User: An aspartate sits beside a patch of isoleucines and leucine on my target, a rhodanese domain-containing protein from Flavobacteriales.

Target: MGNKLGLTIALGVGLFFTSCQTNQVEQVITVDEIQQIIVSLNNVDLVDLSDRSNILIDVRTPEEYAEGHVPGAINLNVKDDNFSKNVAELDSTKNYYIYCRSGVRAKSAEAIMLENNLKSVHTFQDGMLTYKGQIEK

Starting nanobody: QVQLVEYGGGSVQAGGYLRLSCVASGSISSILVMGWYRQAPGKERELVASIFSNGLTLYADSVKGRFTISRDNAKNTVYLQMNSLKPEDTAVYYCAAILRGGFTYSYWGQGTQVTVSS

Structure prediction before any mutation:
């Protein structure tokens, strides 16, 4: 009971990703700070990619991916006409972490992935535009 | 399916020390962030300190330099060492957790009272 109340006062951050929020003007900065850490690609090391149940997906174009991507990411282009089909072939028991250049394409990919019954889909809200970590080619 | 239980609360004089512990049980491999929050009477619950699965820590400005959060993975326990306690630190302290894939705290402990007298 304390968990939902605390979040509601601090938020709208979980819902915030879906609602237009808005911030509220009260002292929510510490909750926002934690959430901004969690949703930033610059903190991708919070995801244990040595665990094979955790899959990092770059949803940008193959050309963007080839120019440089986060180490360990696979490429699944959200703009590909076959994206939904490719998503339907993914193992639904795994945890998917997705990113793009700025967060916009990743949000679209998330919607399609959830529609295809993937239950554990986690979208970074930034992307390669502001990413400062290691690059793999 | 995570349970959090706080220990270590009590009464102490200003300038004193307490160590709180939060023991996690259940599906604990999924925990991404554990943190301590506090709520004084008539106030909103506020973040005190957090520790992330990668070891990153975060502190409220009001406790920096006085409080230290740490983790013992073998015991599934997070500690809050509270030094140089002040009367304004008086509150109920809650442990909370965010699971992997979550963006909000999913689990809260019942709280432990800390009282700091002048």

How do they meet?

Reply: All structures and outcomes here are computed, and none is confirmed by experiment. Numbering is sequential along each chain, not by an antibody scheme.

That aspartate, target Asp45, hydrogen bonds to binder Asn54 in CDR2. Nearby, the target's helical Ile34, Ile37, Ile38 and Leu46 meet nonpolar side chains from all three CDRs.

User: Does N54S improve binding over the starting design?

Reply: No, predicted binding declines. Binder Asn54 rests against target Leu46 as well as bonding to Asp45. Serine may be too short to do both, though the variant has no reliable pose to show it.

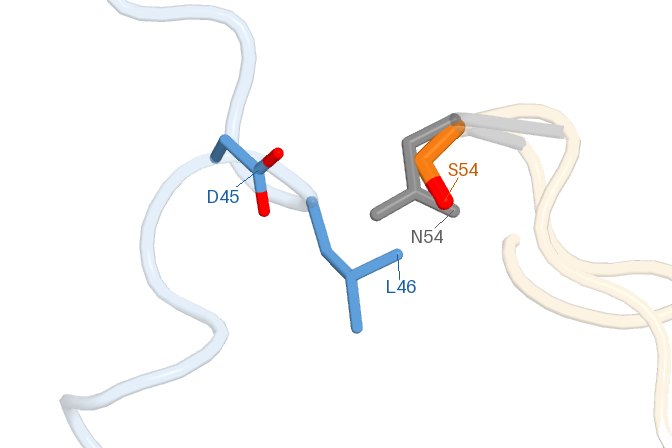
N54S overlaid on the earlier pose near target Asp45 and Leu46, with the old side chain gray, the new one orange and target residues blue. Only one of the repeated predictions is pictured each time, with dashes for its possible hydrogen bonds; the text goes by what most predictions agree on, which may be fewer bonds.

User: Rate F52M as positive, negative or null for affinity.

Reply: Negative, by prediction. Binder Phe52 in CDR2 lies against target Ile34, Ile37 and Leu46. Methionine's placement is uncertain, but a flexible chain plausibly covers them less well than a flat ring.

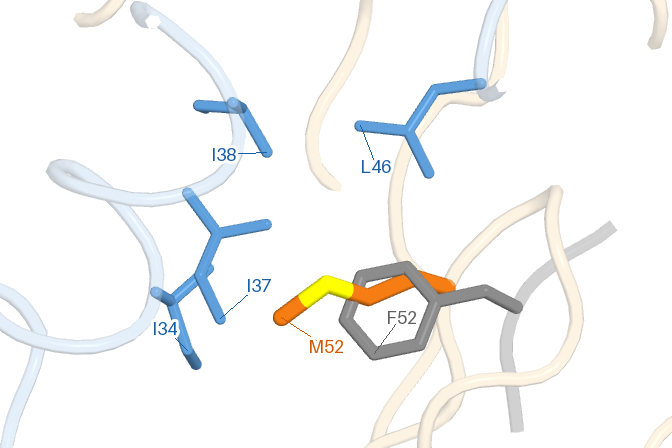
F52M beside target Ile34, Ile37, Ile38 and Leu46.

User: Up, down or flat: binding after S53H with G101D?

Reply: Down, as modelled. Binder Ser53 only grazes target Leu46, while the backbone of Gly101 in CDR3 hydrogen bonds to target His122. The new contacts are unclear, and either mutation could be responsible.

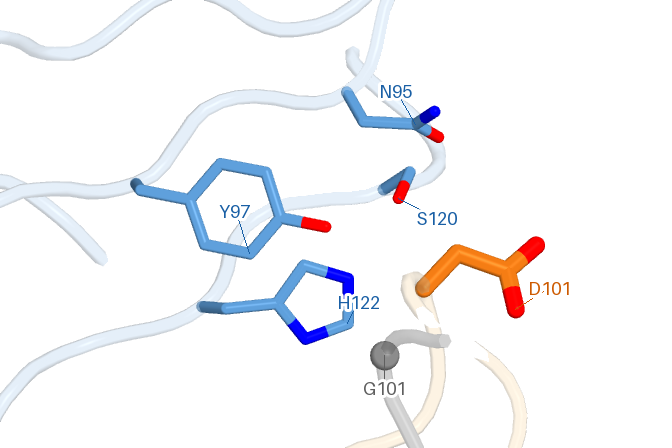
G101D near target Asn95, Tyr97, Ser120 and His122.

User: Quick check on F52R: gain, loss or wash?

Reply: A large predicted loss, with no dependable pose. Arginine brings a charge to where the binder's ring meets three nonpolar target side chains, and burying it there is probably costly.

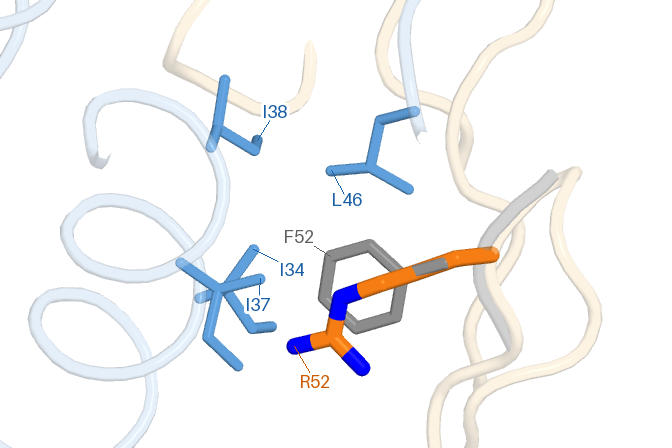
F52R overlaid on the earlier pose, with target Ile34, Ile37, Ile38 and Leu46.

User: Is the binder worse after L58E?

Reply: Yes, it is predicted to bind far worse. Binder Leu58 in CDR2 contacts target Glu33 and Ile34. Glutamate cannot be placed confidently, but it may sacrifice nonpolar contact and repel Glu33.

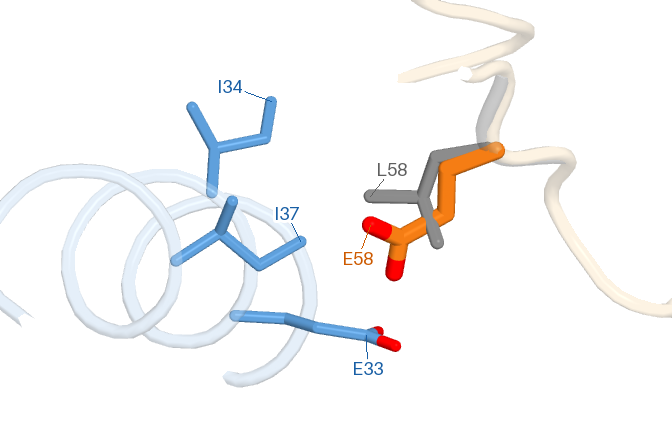
L58E overlaid on the earlier pose, with target Glu33, Ile34 and Ile37.

User: How does L58R with R100Y alter the interaction?

Reply: The computed interaction is diminished, and the pose is uncertain. The binder gives up both Leu58 and CDR3's Arg100, which hydrogen bonds to the backbone of target Leu46. Their separate costs are unknown.

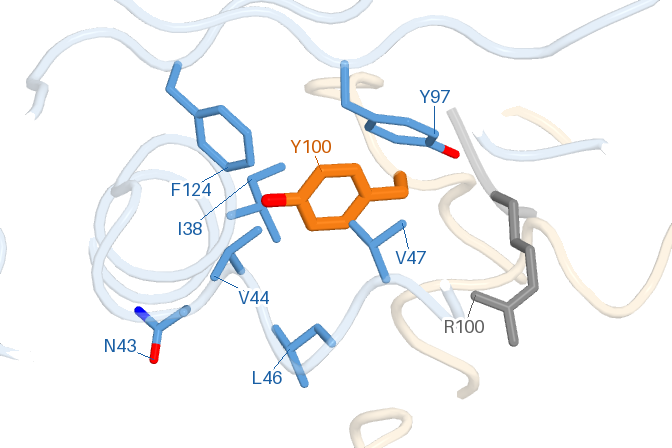
R100Y among target residues including Leu46, Val47 and Tyr97.

User: Does S53T with F103Y improve binding?

Reply: Yes, predicted binding improves, and this variant becomes the working design. In CDR3, Tyr103 keeps phenylalanine's backbone hydrogen bond to target Gln35 and its contact with Ile38, and adds packing against Gln35 and Val39. Binder Thr53, like serine, just brushes target Leu46. The wider contact suggests tyrosine helps, but the pose shifts and neither mutation is tested alone.

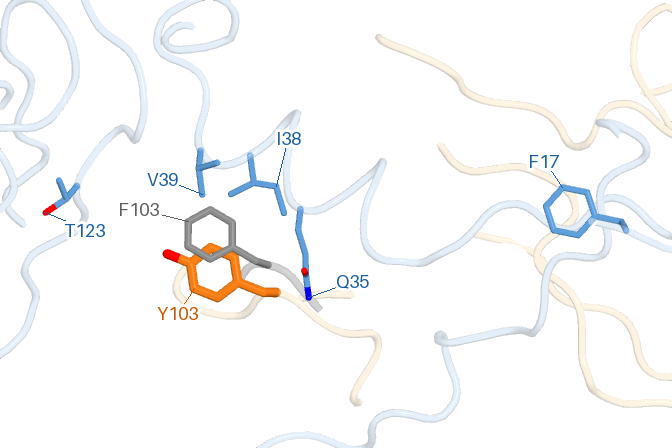
F103Y with target residues including Gln35, Ile38 and Val39.

User: Is L32Y with R100L positive, negative or null for affinity?

Reply: Strongly negative, the prediction says. Binder Leu32 in CDR1 nestles against target Ile38 and Leu46, and tyrosine may crowd them. Leucine at binder position 100 also lacks arginine's hydrogen-bonding side chain. With no trustworthy pose, both explanations remain guesses.

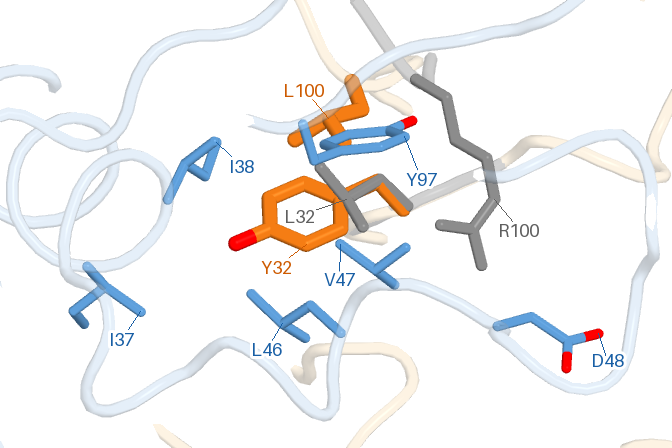
L32Y and R100L overlaid on the earlier pose, near target Ile38, Leu46 and Tyr97.

User: Up, down or flat after R100D?

Reply: Down, as computed. The pose shifts, and binder Arg100's bond to the backbone of target Leu46 gives way to Asp100 touching and hydrogen bonding to target Tyr97. The new contacts apparently do not make up for losing the long, positive side chain.

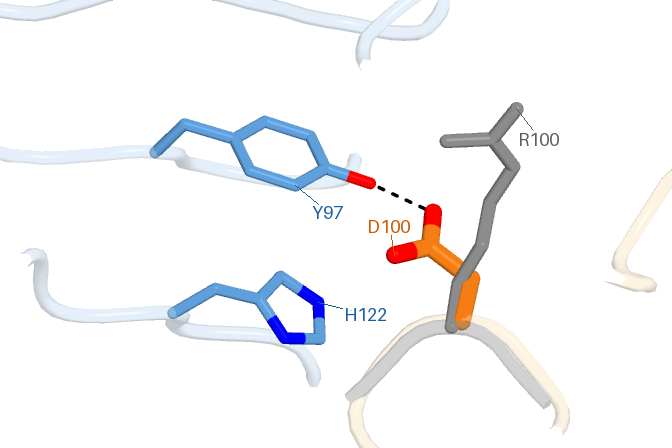
R100D near target Tyr97 and His122, with the old binder overlaid on the new pose.

User: F52L: gain, loss or wash?

Reply: A heavy predicted loss, without a settled pose. Leucine is nonpolar but smaller and branched, so spanning target Ile34, Ile37 and Leu46 seems to depend on shape as well as greasiness.

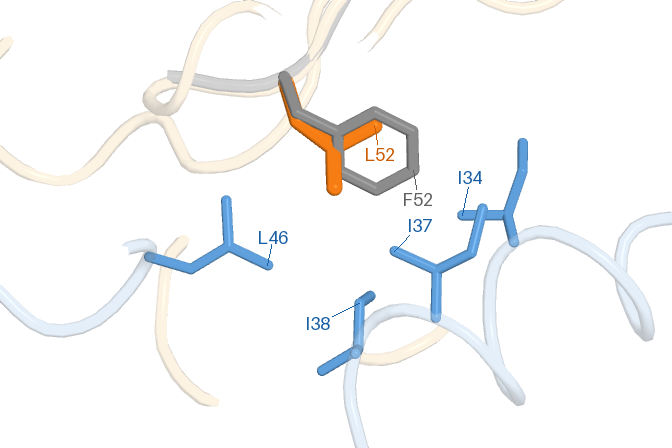
F52L overlaid on the earlier pose, with target Ile34, Ile37, Ile38 and Leu46.

User: Is N54F worse than the working design?

Reply: Yes, it is expected to bind far worse. Phenylalanine's position is unresolved, but its ring cannot replace asparagine's hydrogen bond to target Asp45. Together with the serine result, this suggests a need for a polar group of suitable reach.

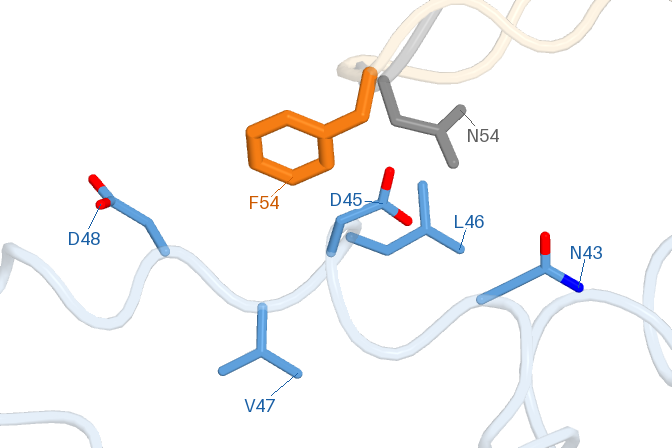
N54F overlaid on the earlier pose, near target Asn43, Asp45 and Leu46.

User: State how L32D with S50N alters the interaction.

Reply: The modelled interaction is greatly diminished, and no clear pose emerges. Aspartate puts a charge where binder Leu32 meets target Ile38 and Leu46. Asparagine adds polar bulk where CDR2's Ser50 skims target Ile34. Either could disagree with this oily surface.

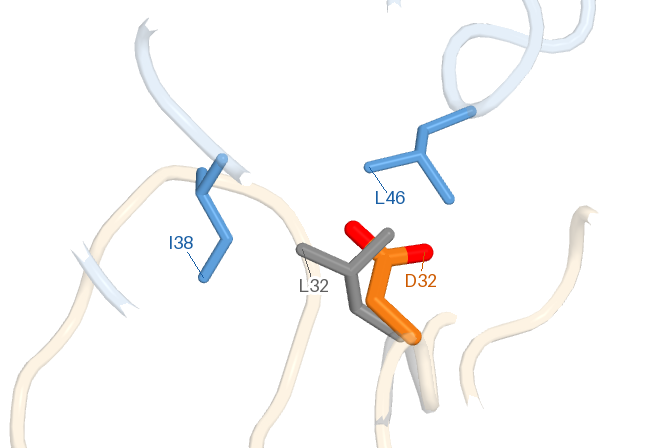
L32D overlaid on the earlier pose, with target Ile38 and Leu46.

User: Does F52Y with L58H improve on the working design?

Reply: No, predicted binding declines sharply. Binder Phe52 gains a hydroxyl at the nonpolar patch, and Leu58, now against target Glu33 and Ile37, becomes a more polar ring. Added polarity is a plausible cause, but the pose is unreliable and the two effects cannot be separated.

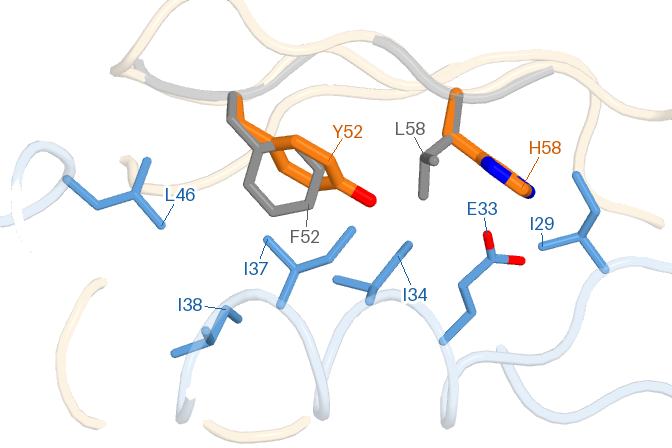
F52Y and L58H overlaid on the earlier pose, near target Glu33, Ile34, Ile37 and Leu46.

User: Rate Y105F: positive, negative or null?

Reply: Positive, by prediction, so it joins the working design. Both rings at this CDR3 position lean on target Ile34, and the pose shifts. Shedding the hydroxyl may suit that nonpolar neighbour, though the contact alone does not explain the gain.

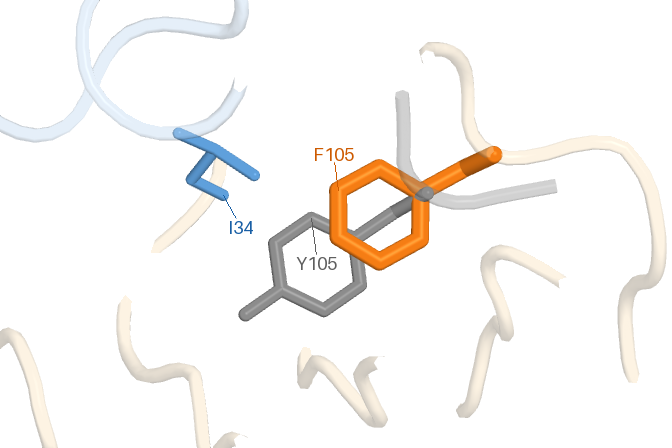
Y105F beside target Ile34.

User: Up, down or flat after S50V?

Reply: Up, as modelled, and the mutation is kept. Binder Ser50 scarcely reaches target Ile29 and Ile34, whereas valine packs against Ile34, probably filling a small nonpolar gap. Asp61 in the binder's framework also gains contact with target Glu26.

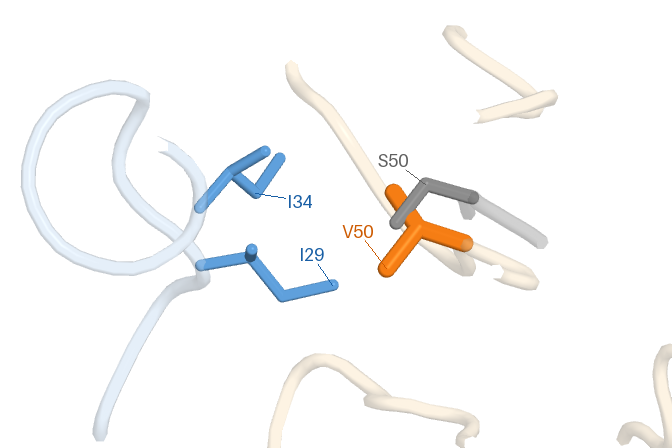
S50V beside target Ile29 and Ile34.

User: And V50Y: gain, loss or wash?

Reply: A large predicted loss, so valine stays. Tyrosine still meets target Ile34, and binder Leu47 picks up target Thr30, but binder Asp61 loses its packing and hydrogen bonds with target Gln27. The bulky ring may lever that edge apart.

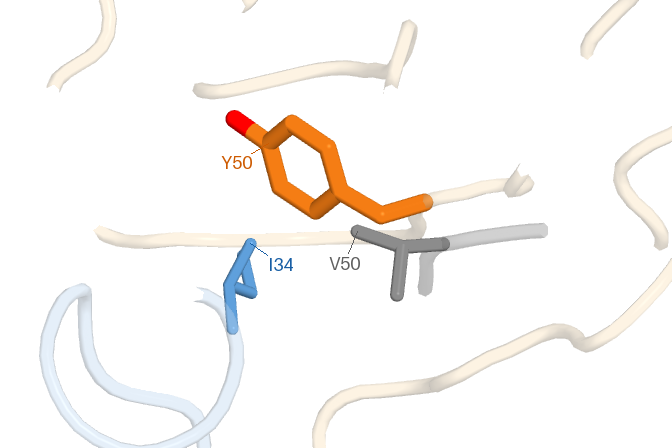
V50Y beside target Ile34.

User: Which design is best overall?

Reply: The one carrying S50V, S53T, F103Y and Y105F. It is predicted to bind far better than the start, with moderate confidence in its interface.

Final design: QVQLVEYGGGSVQAGGYLRLSCVASGSISSILVMGWYRQAPGKERELVAVIFTNGLTLYADSVKGRFTISRDNAKNTVYLQMNSLKPEDTAVYYCAAILRGGYTFSYWGQGTQVTVSS

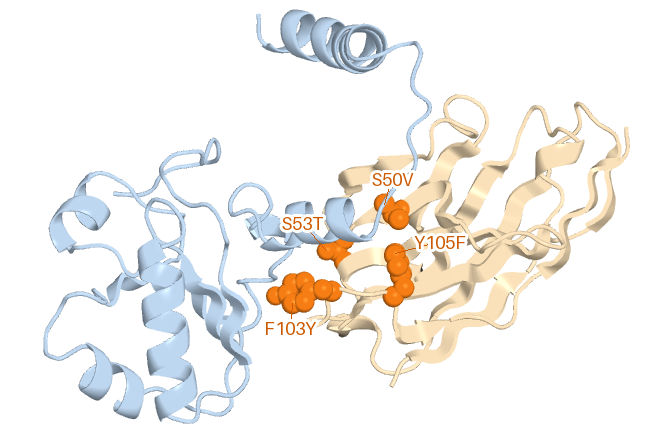
The final complex, with the target pale blue, the binder pale orange and side chains that differ from the start as orange spheres.

User: What does this target want from a binder?

Reply: The predictions favor closely fitted nonpolar cover for its helical patch. Binder Phe52 spans target Ile34, Ile37 and Leu46. Binder Val33, Val50 and Phe105 gather around target Ile34, while binder Leu56 and Leu58 cover Ile37. Binder Tyr103 lies across target Gln35, Ile38 and Val39, its backbone bonding to Gln35.

Around that patch, they favor keeping hydrogen bonds from binder Asn54, Asp61 and Arg100 to target Asp45, the Gln27 backbone and, in the final pose, Tyr97, respectively.

On the binder, they disfavor replacing Phe52, even with methionine or leucine, shortening Asn54 or making it aromatic, putting an acid at 58 or 100, and placing a large ring at 50.